Student: The target is an RNA polymerase sigma-70 region 2 domain-containing protein from Bacillaceae.

Target sequence: MKINKQQLYDIITAKDQSAFELFYDQYEVFLYQTVRCQVSTTEEAERILEDTLKSLWNDPSLLNTFKESRLSLLLAKIIYSILFNPLEKMS

Starting antibody Fv: VH: QVQLQESGPGLVKPSETLSLTCTVSGFSDDDSEDSWIRQPPGKGLEWIGYIEDEDSTYFHSPLKSRVTISVDTSKNQFSLKLSSVTAADTAVYYCAKEKEDDDDEEPDVADNEYWGQGTLVTVSS VL: DIQMTQSPSSLSASVGDRVTITCRASENVLGFIAWYQQKQGKAPKLLLYAADRLADGVPSRFSGSGSGTDYTLTISSLQPEDFATYFCQHYIFSPYTFGQGTKLEIK

Tutor: All structures and effects here come from a prediction model rather than measurement, so real binding may differ.

Student: Numbering each chain sequentially and leaving target residues unprefixed, what does L:F32A do?

Tutor: It is expected to reduce affinity sharply. In CDR-L1, L:F32 rests against F30, L73 and A76, and with alanine the model cannot place the antibody reliably. A methyl group probably leaves too much of this hydrophobic patch uncovered.

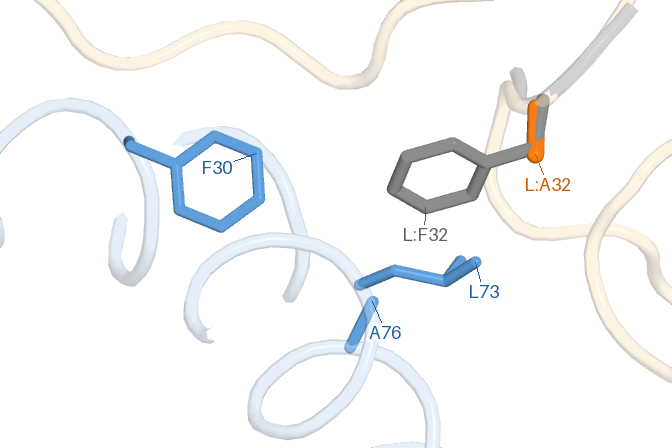
L:F32A beside F30, L73 and A76, with the old side chain gray, the new one orange and target residues blue. These views use one predicted model apiece and draw its polar contacts as dashes; only those that persist from model to model count as bonds in the text.

Student: What about H:F59V?

Tutor: The modelled interaction holds level. Neither side chain at this CDR-H2 position keeps contact with the target, and new CDR-H3 contacts with M1 and K2 bring no net gain.

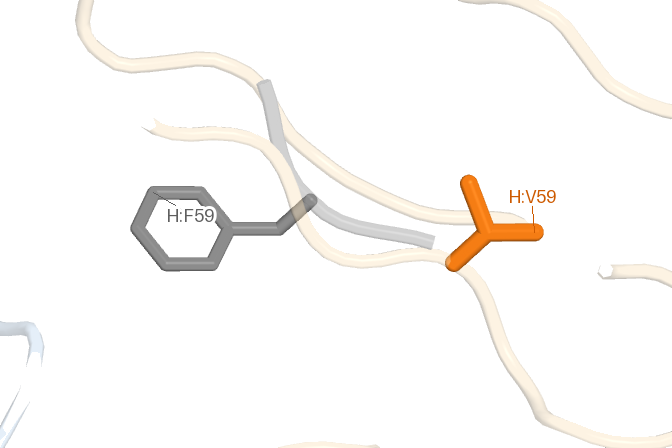
H:F59V, with the old binder overlaid on the new pose.

Student: And H:D104A, in CDR-H3?

Tutor: Predicted affinity hardly moves. The aspartate only grazes K2, as does alanine, so there seems little to lose.

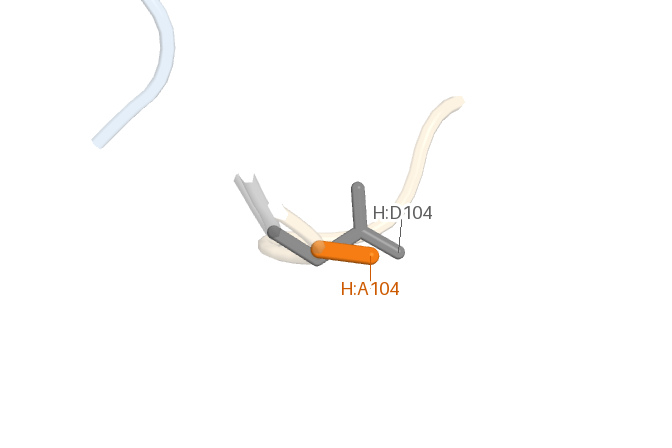
H:D104A, with no target residue near enough to draw.

Student: How does H:F59E+L:I92D fare?

Tutor: It is expected to hurt. In CDR-L3, L:I92 lies against A76, whereas aspartate makes a backbone hydrogen bond to K77 and a salt bridge with K89. The antibody shifts, breaking the salt bridges from H:E33 to R70 and H:D101 to K2. Position H:59 stays off the target, so I suspect the charge at a hydrophobic contact, though the changes aren't separated.

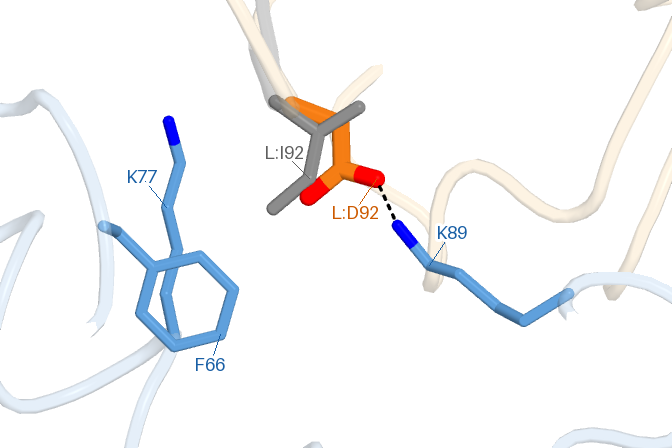
L:I92D with F66, K77 and K89, the old binder overlaid on the new pose.

Student: What happens with H:E33Y?

Tutor: The modelled interaction gets stronger, and this variant becomes the current lead. The CDR-H1 glutamate forms a salt bridge with R70 but sits near the like-charged E68. Tyrosine still lies against R70 and hydrogen-bonds to E68 and to S69, including its backbone. L:Y96 gains a hydrogen bond to R70, and H:E52 no longer crowds E68. Less repulsion and more hydrogen bonding plausibly outweigh the lost bridge.

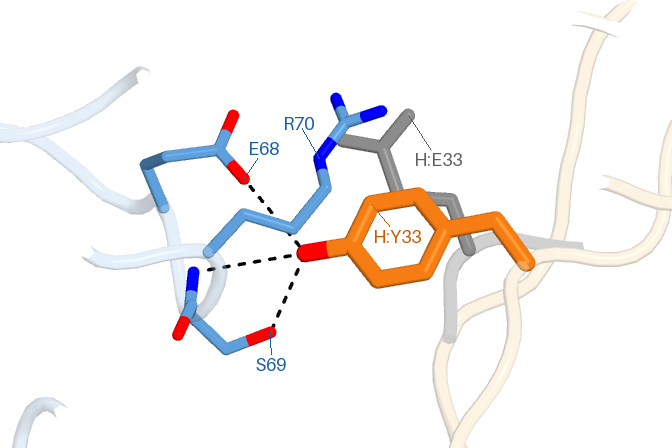
H:E33Y beside E68, S69 and R70.

Student: On that lead, what does H:Y58S+L:E27K do?

Tutor: No real difference is expected. Serine gives up H:Y58's packing against K67 and hydrogen bond to its backbone. Lysine loses L:E27's salt bridge with K89 and just brushes Y80. The contacts don't explain why these losses are tolerated.

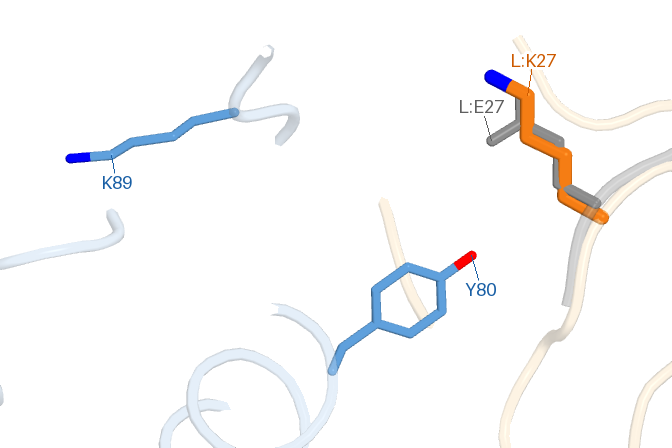
L:E27K with Y80 and K89.

Student: And H:E52Y+L:F32L?

Tutor: This pair is expected to reduce affinity. H:E52's hydrogen bond to S69 gives way to tyrosine packing, and L:Y96 loses its bond to R70. Leucine at L:32 keeps L73 but misses F30 and A76. That fits the alanine result, suggesting a need for the broad ring, although H:E52Y may share the blame.

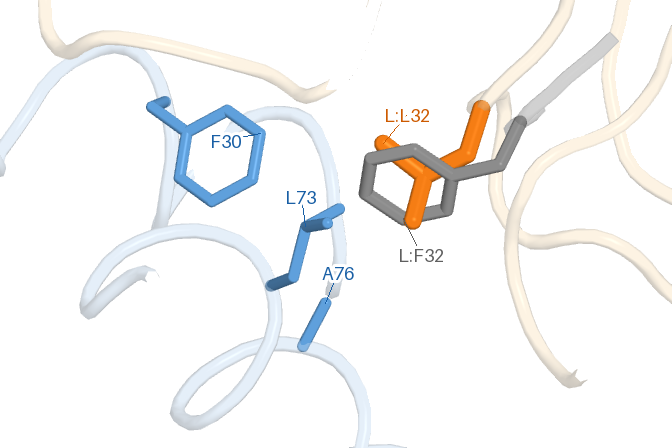
L:F32L beside F30, L73 and A76.

Student: Does L:R53H matter?

Tutor: The modelled interaction is essentially unchanged. Neither residue at this CDR-L2 position holds on to the target.

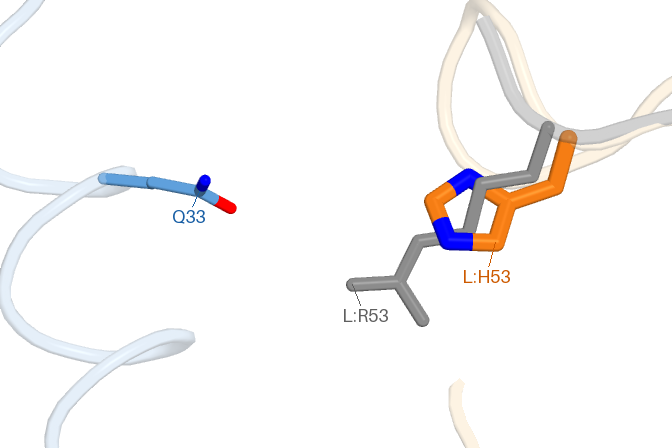
L:R53H near Q33.

Student: What about L:I92L+L:S94T?

Tutor: Together they are expected to enhance affinity, and both join H:E33Y in the current lead. In the preceding lead, L:I92 only skims L73, A76 and K77. Leucine, branching farther from the backbone, settles against Y80. Position L:94 makes no lasting contact either way. The new packing may outweigh losing H:V109's contact with F30 and L:N28's backbone bond to Y80, but neither change appears alone.

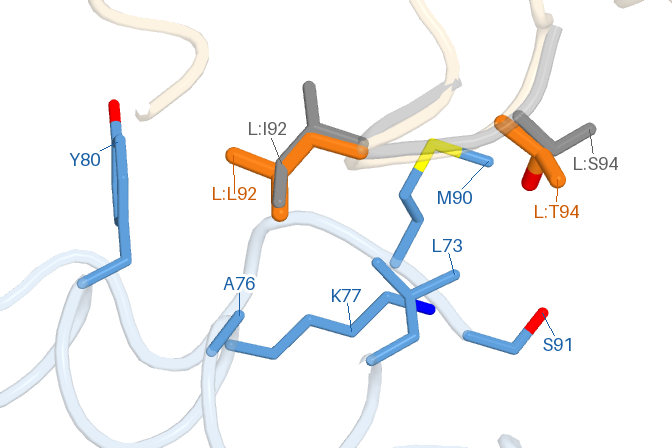
L:I92L+L:S94T with L73, A76, K77, Y80, M90 and S91.

Student: How does H:D34W+H:E98D compare?

Tutor: It is expected neither to help nor to hurt. Position H:34 stays clear of the target, even as tryptophan. In CDR-H3, the shorter aspartate loses H:E98's salt bridge with R70, while H:Y33 gains a possibly compensating hydrogen bond to R70's backbone.

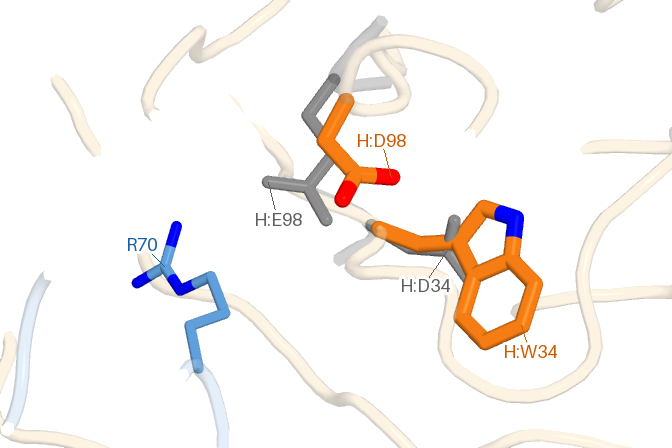
H:D34W+H:E98D with R70.

Student: And H:E98D+H:D104P?

Tutor: Predicted affinity stays about level. This time aspartate keeps the bridge to R70. In the current lead H:D104 pairs with K2, whereas proline only brushes M1, K2 and Q26. H:Y33 also drops a hydrogen bond to S69, yet these losses seem to cost little.

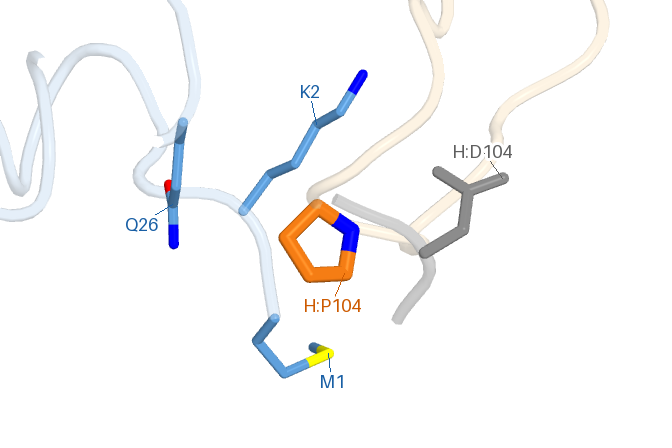
H:D104P with M1, K2 and Q26, the old binder overlaid on the new pose.

Student: What does H:S56N+H:D104P give?

Tutor: The modelled interaction is much the same. Position H:56 remains off the target, and proline again removes the K2 bridge. H:D108 gains a hydrogen bond to S72's backbone as H:P107 leaves Y27. This acidic loop seems to have several comparable arrangements.

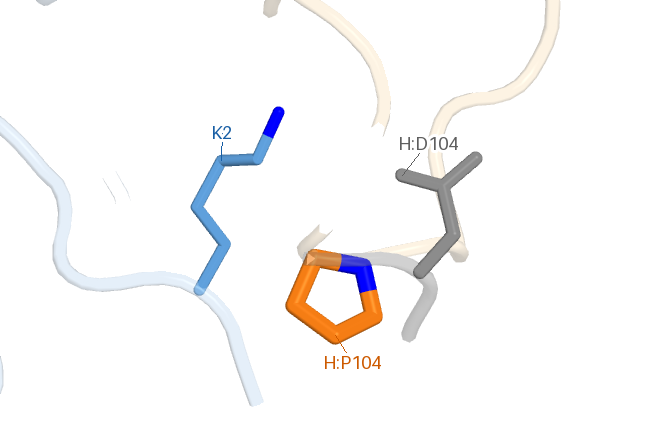
H:D104P near K2, the old binder overlaid on the new pose.

Student: What about H:D101E+L:F93Y?

Tutor: The modelled interaction gets much weaker. H:D101 scarcely reaches K2, while the longer glutamate bridges to K2 and R70 and hydrogen-bonds to S72. However, L:F93 in CDR-L3 nestles among F66, K77, Y80, K89 and M90, and tyrosine holds none of them. The antibody shifts, and L:N28 loses Q38 and F84. The added hydroxyl may not fit that pocket, though this pair cannot establish it.

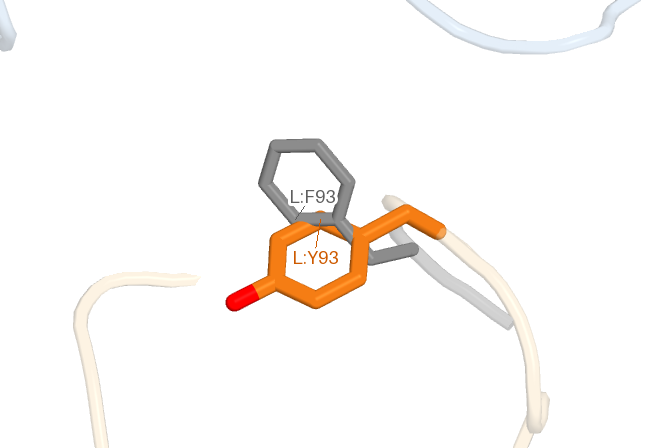
L:F93Y, with the old binder overlaid on the new pose.

Student: And L:F93K alone?

Tutor: It is expected to hurt badly. Lysine keeps none of the ring's contacts, and the antibody moves, losing hydrogen bonds to Q38, K67 and S69. A positive charge probably suits neither the hydrophobic residues nor the flanking K77 and K89.

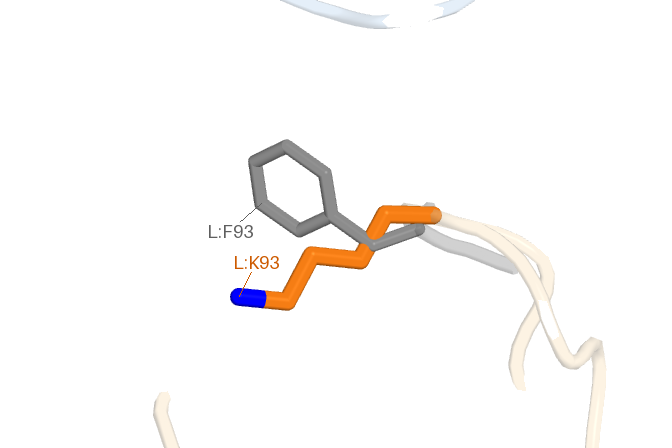
L:F93K, with the old binder overlaid on the new pose.

Student: What happens with L:F93M?

Tutor: It is expected to reduce affinity greatly. Methionine retains only F66, the antibody shifts, and the bonds to Q38 and K67 go. Hydrophobicity alone seems insufficient: taken together, the variants here suggest that phenylalanine's flat, nonpolar ring anchors the pose.

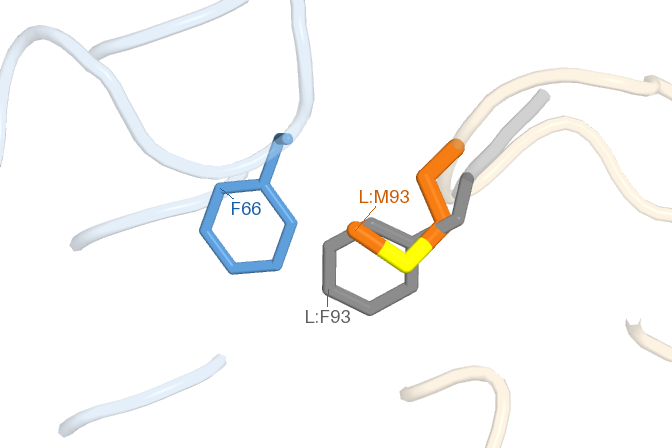
L:F93M beside F66, the old binder overlaid on the new pose.

Student: And H:E98D by itself?

Tutor: No appreciable effect is expected. The salt bridge with R70 fades to a glancing contact, H:V109 moves from L73 to F30, and H:D108 gains a backbone bond to S72. With or without this bridge, the aspartate variants come out alike, so it appears dispensable.

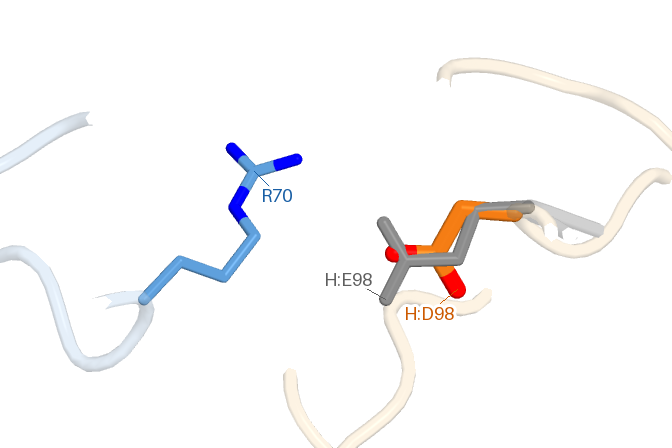
H:E98D beside R70.

Student: Which design is best overall?

Tutor: The current lead, H:E33Y+L:I92L+L:S94T. Its modelled interaction is much stronger than the starting design's, though the interface is predicted with only moderate confidence.

Final sequence: VH: QVQLQESGPGLVKPSETLSLTCTVSGFSDDDSYDSWIRQPPGKGLEWIGYIEDEDSTYFHSPLKSRVTISVDTSKNQFSLKLSSVTAADTAVYYCAKEKEDDDDEEPDVADNEYWGQGTLVTVSS VL: DIQMTQSPSSLSASVGDRVTITCRASENVLGFIAWYQQKQGKAPKLLLYAADRLADGVPSRFSGSGSGTDYTLTISSLQPEDFATYFCQHYLFTPYTFGQGTKLEIK

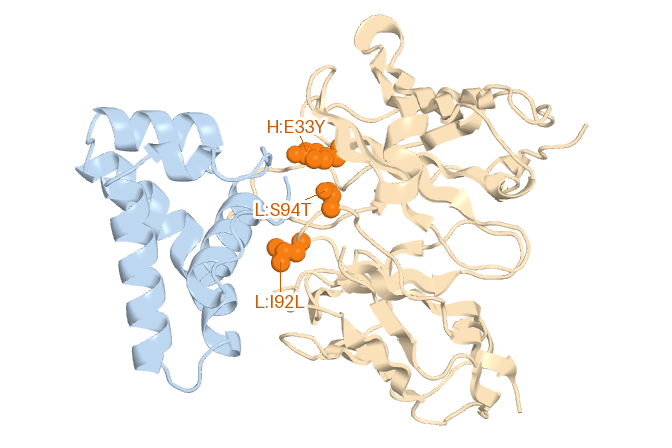
The final complex, target pale blue and binder pale orange, with side chains that differ from the start as orange spheres.

Student: So what does this target want from a binder?

Tutor: The predictions favor two phenylalanines: L:F32 over F30, L73 and A76, and L:F93 among F66, K77, Y80, K89 and M90. They also favor tyrosine at H:33, hydrogen-bonding to the loop from E68 to R70, and probably leucine at L:92 against Y80, seen only alongside L:T94.

They argue against shrinking L:F32, replacing L:F93 even with similar residues, and placing glutamate at H:33 near E68. A charge at L:92 looks unfavorable too, less certainly. The salt bridges from H:E98, H:D104 and L:E27 seem negotiable, so the model favors preserving the close-fitting rings over adding charge pairs.